Q: The target is an archaeal chorismate mutase domain-containing protein, possibly just one domain of it. The site lies on helices and mixes hydrophobic side chains with acidic and basic ones.

The target sequence is: MGRTVPTWRIRIEKELGQLEHLKKALNVEDRLALELLVDGVRKRRSAGGMLPAHDVWKPMLISMLLECCQRLYRVEQMLHDLEG

The starting binder is a nanobody, numbered sequentially along its chain: QVQLQESGGGLVQPGGSLRLSCAASGRRLSYYNMSWFRQAPGKEREFVATALWSEGRTFYADSVQGRFTVSRDNAKNTVYLQMNSLKPEDTAVYYCAIGRNELRVLSPDYWGQGTQVTVSS

Predicted structure:
């Protein structure tokens, strides 16, 4: 029950730590984009733990996609505000 | 049109601190990233830090990470750069800049006139 929940958080942070090698190879703007996706993963750690998955990358990728969708929603709101 | 006015530059000893401000004025100033760049004599202009318009997210060049802090006050359309532990290498003209594209921070739409920061003993 609740006794195994911390393993999920630890596993996610381990995988996010692996991305440091990728960040070193990215230019400034791509590094920023990656950091925004990582923020999206961290925002949704509790929801990710609800998926019955051995592979942490599946819920991590879903979280990154949801972050993209949320940011698109913000752009749509921004466009509506600028029109009116 | 958008106008940017930097202030707070000056002469400071190594290890010292300065706080830069940049006020933006114009129509529809929502949804702008507010950024700092710098240019030392004889060198290319380089990115320093940005404060994105969304979620208060900040982002820094490696050379200033941990020493500089960018912040913004959206009600005043003002961005600040707190510069601590200053080094002679930080000597430059510092420019405020704004742009709408959060992923194109190196290509802002508007620039200020710049303020000189000099770090020398």
């Amino acid at each position: 029950m609740g006794r195994t929940v911390p393993t999920w958080r630890i596993r996610i942070e381990k995988e996010l730590g692996q991305l440091e090698h990728l960040k070193k190879a990215l230019n400034v703007e791509d590094r920023l984009a990656l950091e925004l996706l990582v923020d999206g993963v961290r925002k949704r750690r509790s929801a990710g733990g609800m998926l019955p998955a051995h592979d942490v990358w599946k819920p991590m990728l879903i979280s990154m996609l949801l972050e993209c969708c949320q940011r698109l929603y913000r752009v749509e709101q921004m466009l509506h505000d600028l029109e009116g | 049109q958008v106008q940017l006015q930097e202030s707070g530059g000056g002469l400071v000893q190594p290890g010292g601190s300065l706080r830069l401000s940049c006020a933006a004025s114009g129509r529809r100033l929502s949804y702008y990233n507010m950024s700092w760049f710098r240019q030392a004599p004889g060198k290319e202009r380089e990115f320093v830090a940005t404060a994105l318009w969304s979620e208060g997210r900040t982002f820094y060049a490696d050379s200033v990470q941990g020493r500089f802090t960018v912040s913004r006050d959206n009600a005043k359309n003002t961005v600040y750069l707190q510069m601590n532990s200053l080094k002679p290498e930080d000597t430059a003209v510092y420019y405020c800049a704004i742009g709408r594209n959060e992923l194109r921070v190196l290509s802002p739409d508007y620039w200020g006139q710049g303020t000189q920061v000099t770090v020398s003993s």

How are changes to it judged?

A: Every structure and every effect of a change is computed rather than measured. Each candidate is compared with the template, the best design so far.

Q: Take tryptophan 53 to arginine in CDR2, with leucine 106 to arginine in CDR3. Trp53 grazes target Arg74 and Met78, while Leu106 rests against target Val28 and Glu29, its backbone hydrogen-bonding to Glu29.

A: Predicted affinity decreases sharply, and no reliable pose emerges to show what either arginine does.

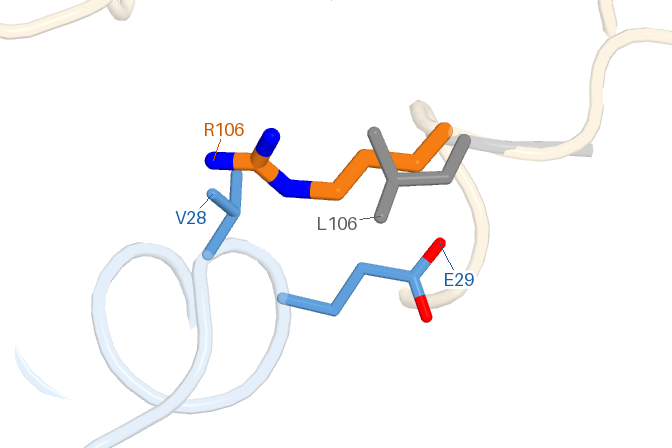
Leucine 106 to arginine is overlaid on the template's pose, with the old side chain gray, the new one orange, and target Val28 and Glu29 blue. The close-ups each come from a single predicted structure, whose polar contacts are dashed; only those that persist from model to model count as bonds in the text.

Q: What about tryptophan 53 to arginine alone?

A: It ranks lower, again with an uncertain pose. A positive charge beside target Arg74 may be unwelcome. The pair fares worse still, suggesting that Arg106 adds its own cost.

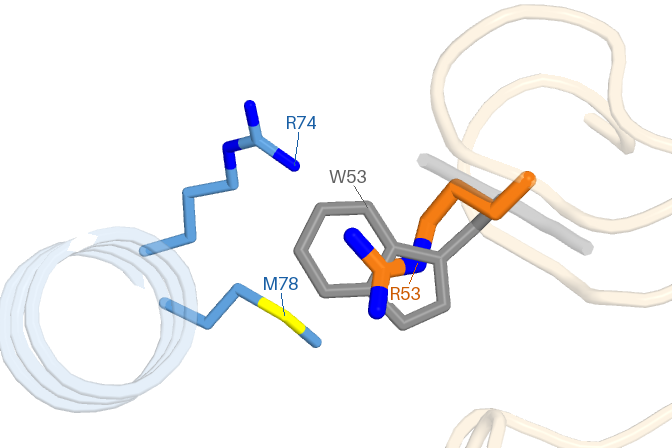
Tryptophan 53 to arginine is shown beside target Arg74 and Met78.

Q: Next come tyrosine 31 to phenylalanine in CDR1 and phenylalanine 59 to methionine in CDR2. What do those rings touch?

A: Tyr31 lies against target Met78 and Asp81, hydrogen-bonding to the latter. Phe59 covers target Val28, Arg31, Leu32 and Glu35. The pair is predicted to be very damaging, leaving the binder's placement unclear. Losing the hydroxyl at 31, the ring at 59, or both could be responsible.

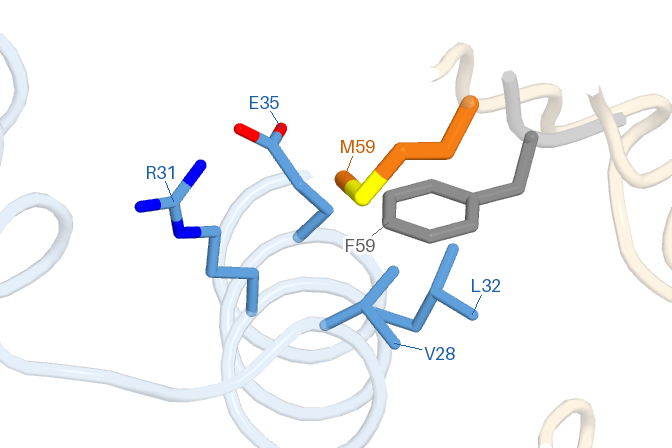
Phenylalanine 59 to methionine appears among target Val28, Arg31, Leu32 and Glu35.

Q: And arginine 57 to serine? This CDR2 arginine forms salt bridges with target Glu35 and Asp39 and leans on Leu36.

A: The candidate ranks far lower and has no dependable pose. Serine, short and neutral, presumably cannot bridge that acidic patch.

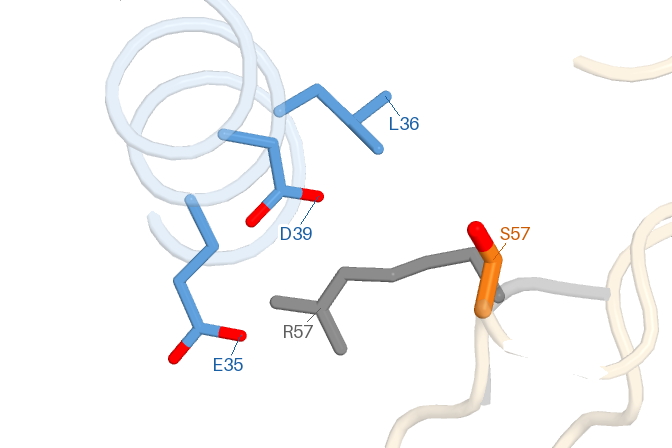
Arginine 57 to serine is overlaid on the template's pose by target Glu35, Leu36 and Asp39.

Q: In CDR3, Arg100 sits against target Leu82. What does arginine 100 to methionine do?

A: It is predicted to diminish binding, and the pose becomes doubtful. The old contact does not explain this, since methionine ordinarily suits a leucine neighbor.

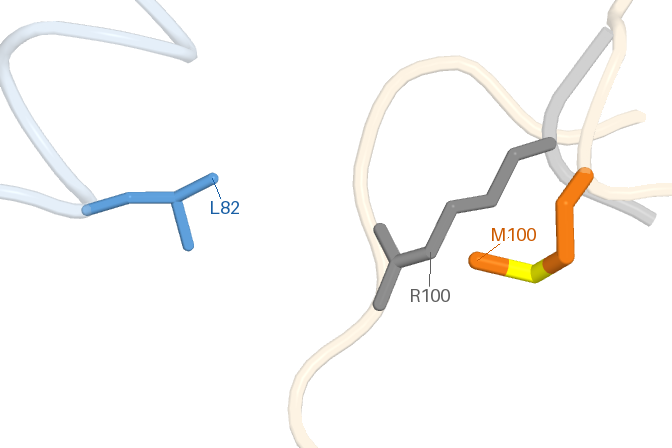
Arginine 100 to methionine is shown with target Leu82.

Q: And arginine 100 to leucine, at that same contact?

A: Predicted affinity decreases here too, without a clear pose. With both hydrophobic replacements ranking lower, arginine's charge or reach may matter.

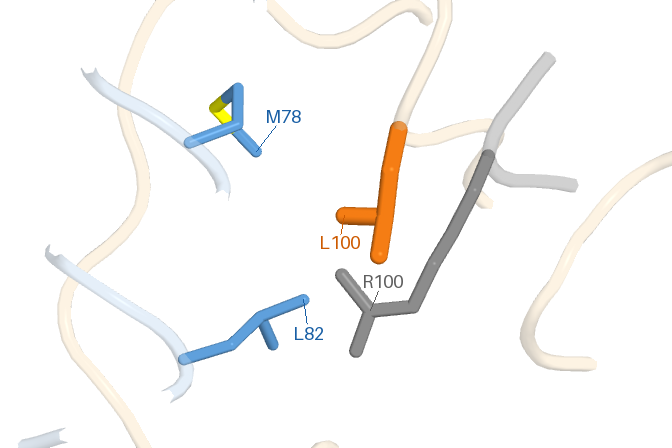
Arginine 100 to leucine appears near target Met78 and Leu82.

Q: Ser54 in CDR2 only brushes target Arg71 and Arg74. How does serine 54 to arginine fare?

A: It ranks far lower, and the binder cannot be placed reliably. A bulky cation probably meets crowding and repulsion from those arginines.

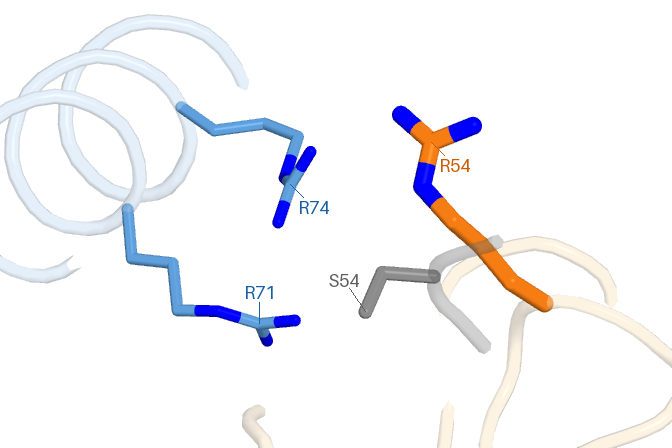
Serine 54 to arginine is drawn with target Arg71 and Arg74.

Q: What of valine 105 to tyrosine? Val105, in CDR3, contacts target Leu32, and its backbone hydrogen-bonds to target Glu29.

A: Predicted affinity falls steeply, with no trustworthy pose. The ring may be too large for the space valine occupies.

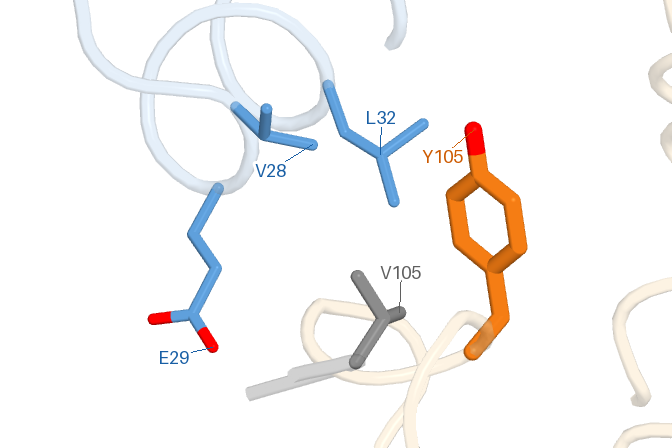
Valine 105 to tyrosine is shown by target Val28, Glu29 and Leu32.

Q: Consider phenylalanine 59 to glutamate, replacing the ring over target Val28, Arg31, Leu32 and Glu35.

A: That is predicted to be highly damaging, and the pose is unresolved. It likely sacrifices hydrophobic packing while bringing a negative charge near target Glu35.

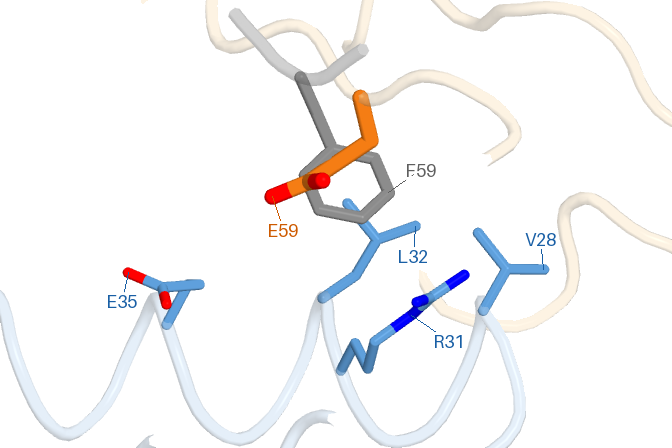
Phenylalanine 59 to glutamate appears with target Val28, Arg31, Leu32 and Glu35.

Q: How about serine 54 to asparagine, at the faint contact with target Arg71 and Arg74?

A: Predicted affinity increases, and this becomes the template. Asn54 settles against target Arg74 and can hydrogen-bond to it, plausibly because it adds reach without arginine's bulk or charge.

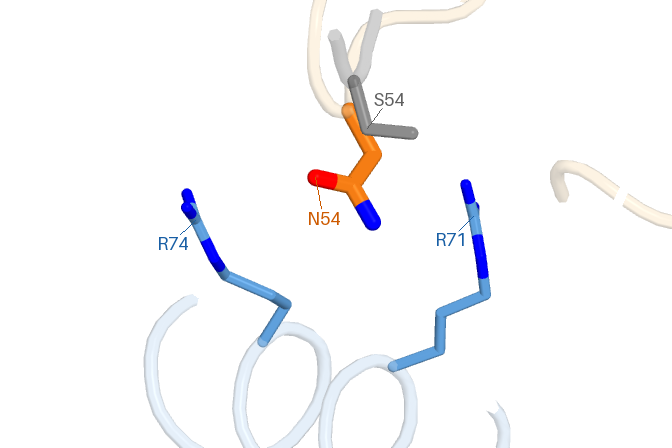
Serine 54 to asparagine is shown beside target Arg71 and Arg74.

Q: Now leucine 103 to asparagine with valine 105 to lysine, both in CDR3. Their side chains meet target Ala33 and Leu32, respectively.

A: The candidate ranks far lower and lacks a credible pose. Polar groups probably suit this hydrophobic patch poorly, though neither change can be singled out.

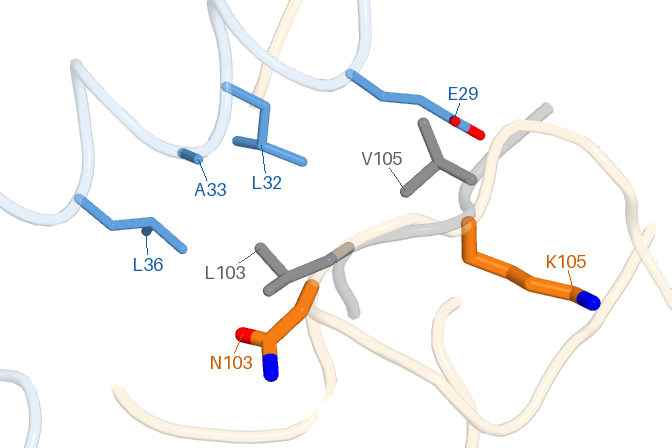
Leucine 103 to asparagine and valine 105 to lysine are overlaid on the template's pose near target Glu29, Leu32, Ala33 and Leu36.

Q: And leucine 106 to proline, where the leucine touches target Val28 and bonds through its backbone to Glu29?

A: It is predicted to diminish binding greatly, leaving the new contacts unknown. Proline has no amide hydrogen and restricts the backbone, so it may break that bond or distort the loop.

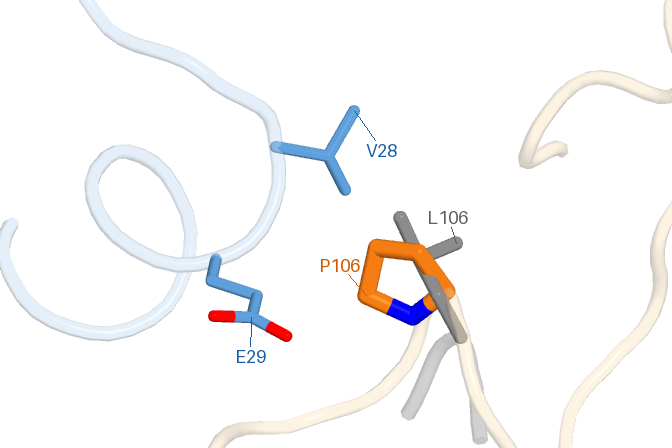
Leucine 106 to proline is drawn with target Val28 and Glu29.

Q: What does arginine 57 to serine do on the Asn54 template? Arg57 still pairs with target Glu35 and Asp39.

A: Again predicted affinity drops sharply and the pose is uncertain, consistent with losing those salt bridges.

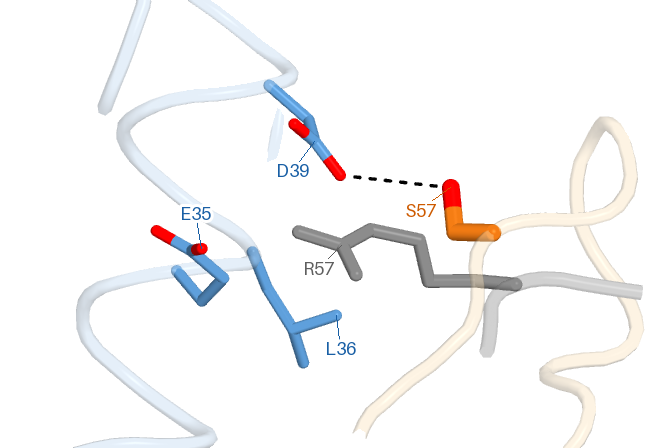
Arginine 57 to serine appears by target Glu35, Leu36 and Asp39.

Q: Take arginine 28 to glutamine in CDR1, with leucine 106 to glutamate. Arg28 has no consistent contact in this template, while Leu106 still meets target Val28 and Glu29.

A: Together they are predicted to boost binding, and both enter the template. Gln28 touches target Leu82. Glu106 keeps leucine's packing and backbone hydrogen bond, despite the like charge of target Glu29 nearby. Neither change is isolated, and the contacts do not clearly explain the gain.

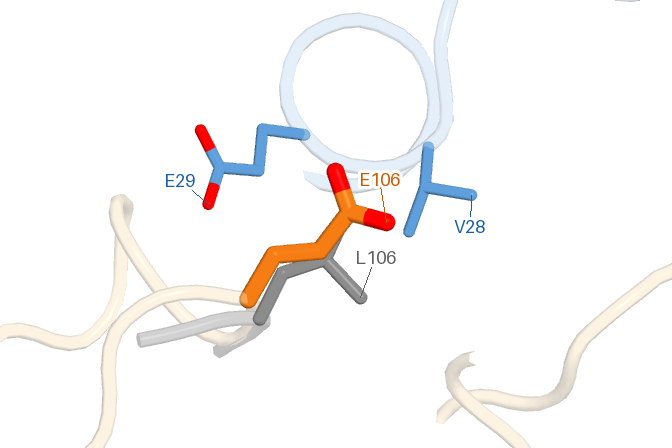
Leucine 106 to glutamate is shown against target Val28 and Glu29.

Q: What about asparagine 54 to serine, a reversion? Asn54 currently rests against target Arg74 and hydrogen-bonds to it.

A: It ranks higher and becomes the template. Ser54 only skims target Arg71 and Arg74, but binder Glu55 gains packing and a salt bridge with Arg74, while binder Gln28 loses its contact with Leu82. Since asparagine ranks higher on the earlier template, the preference seems to depend on context; here serine may leave Arg74 free for Glu55.

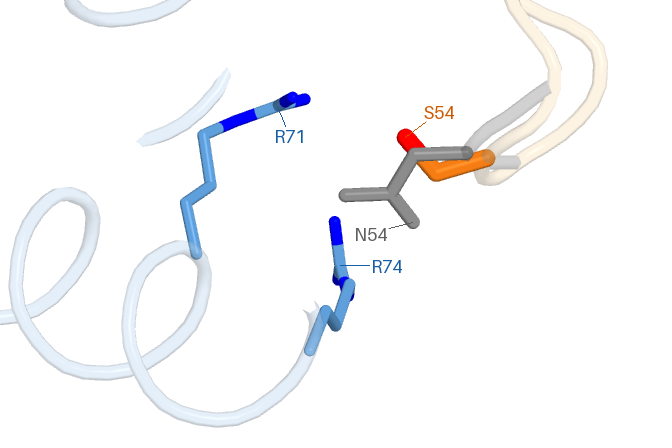
Asparagine 54 to serine appears beside target Arg71 and Arg74.

Q: And arginine 57 to serine on this template, with the same salt bridges to target Glu35 and Asp39?

A: Predicted affinity decreases, though less drastically than before. Ser57 makes only glancing contact with target Leu36 and Arg71, and binder Gln28 regains target Leu82. That apparently cannot offset the missing salt bridges.

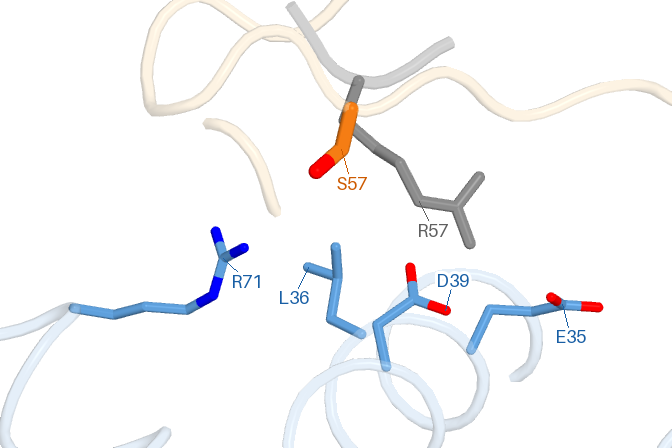
Arginine 57 to serine is drawn with target Glu35, Leu36, Asp39 and Arg71.

Q: How do leucine 52 to valine in CDR2 and serine 107 to glycine in CDR3 fare together? Leu52 nestles against target Leu32 and Leu36, and Ser107 just reaches target Glu29.

A: They are predicted to be very damaging, with no settled pose. Valine may fall short of the leucines, or glycine may loosen the loop.

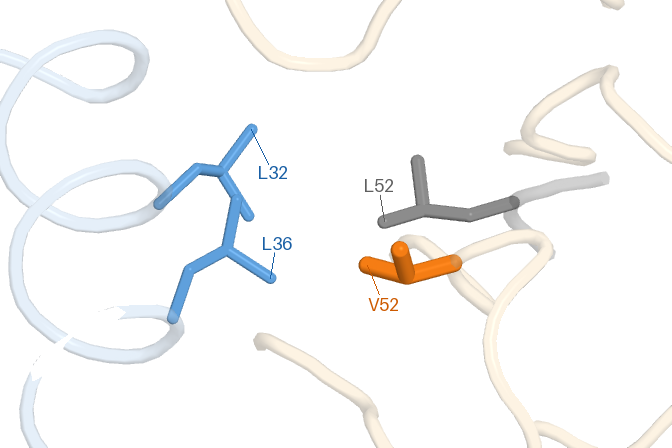
Leucine 52 to valine is shown with target Leu32 and Leu36.

Q: And valine 105 to proline? Val105 still touches target Leu32 and bonds through its backbone to Glu29.

A: It ranks far lower. Pro105 keeps the Leu32 contact, but binder positions 105 and 106 both lose their backbone bonds to Glu29, the likely cause. Binder Leu52 also leaves target Leu32, and binder Phe59 trades target Arg31 for Leu36.

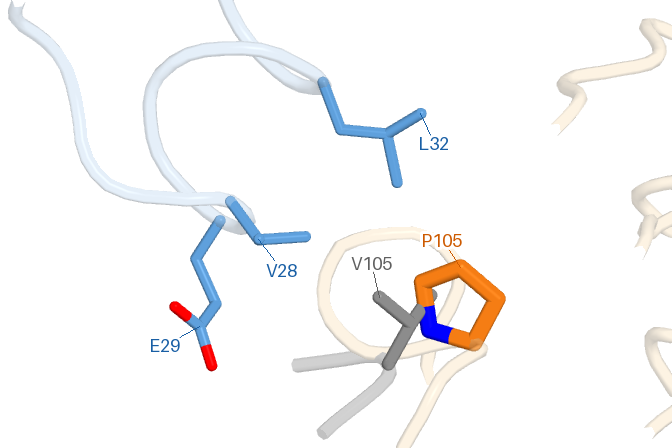
Valine 105 to proline appears near target Val28, Glu29 and Leu32.

Q: Which design ranks highest overall?

A: The one carrying arginine 28 to glutamine and leucine 106 to glutamate, with Ser54 restored. It ranks far higher than the start, and its interface is predicted with confidence.

Its sequence is: QVQLQESGGGLVQPGGSLRLSCAASGRQLSYYNMSWFRQAPGKEREFVATALWSEGRTFYADSVQGRFTVSRDNAKNTVYLQMNSLKPEDTAVYYCAIGRNELRVESPDYWGQGTQVTVSS

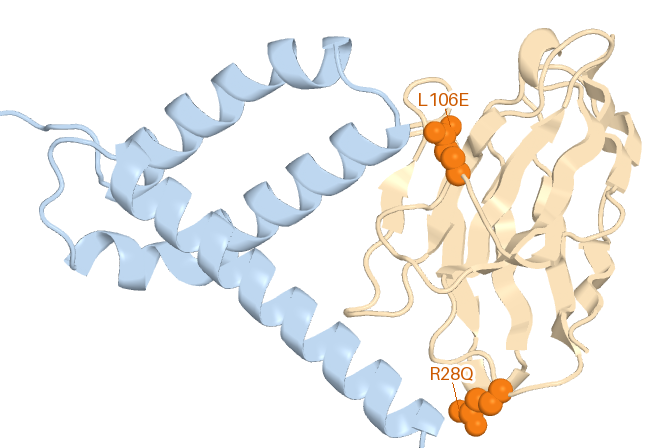
The whole final complex shows the target in pale blue and the binder in pale orange, with the changed side chains, Gln28 and Glu106, as orange spheres.

Q: What does this target want from a binder?

A: The predictions favor a hydrophobic center flanked by complementary charges. Binder Phe47, Leu52, Phe59, Leu103 and Val105 cover target Val28, Leu32, Ala33 and Leu36, while the rings of binder Tyr31 and Trp53 meet target Met78. Among the salt bridges, binder Arg57 with target Glu35 and Asp39 has the best support. Binder Glu55, Asp62 and Glu102 pair with basic target residues, and binder Arg104 with target Glu29, though no candidate changes them.

On the binder, the predictions also favor keeping Arg100, a small neutral polar residue at 54, Gln28 together with Glu106, and a backbone at 105 and 106 that can hydrogen-bond to target Glu29. They disfavor proline at either of those two positions, arginine at 53 or 54, serine at 57, glutamate at 59, and a bulky ring at 105.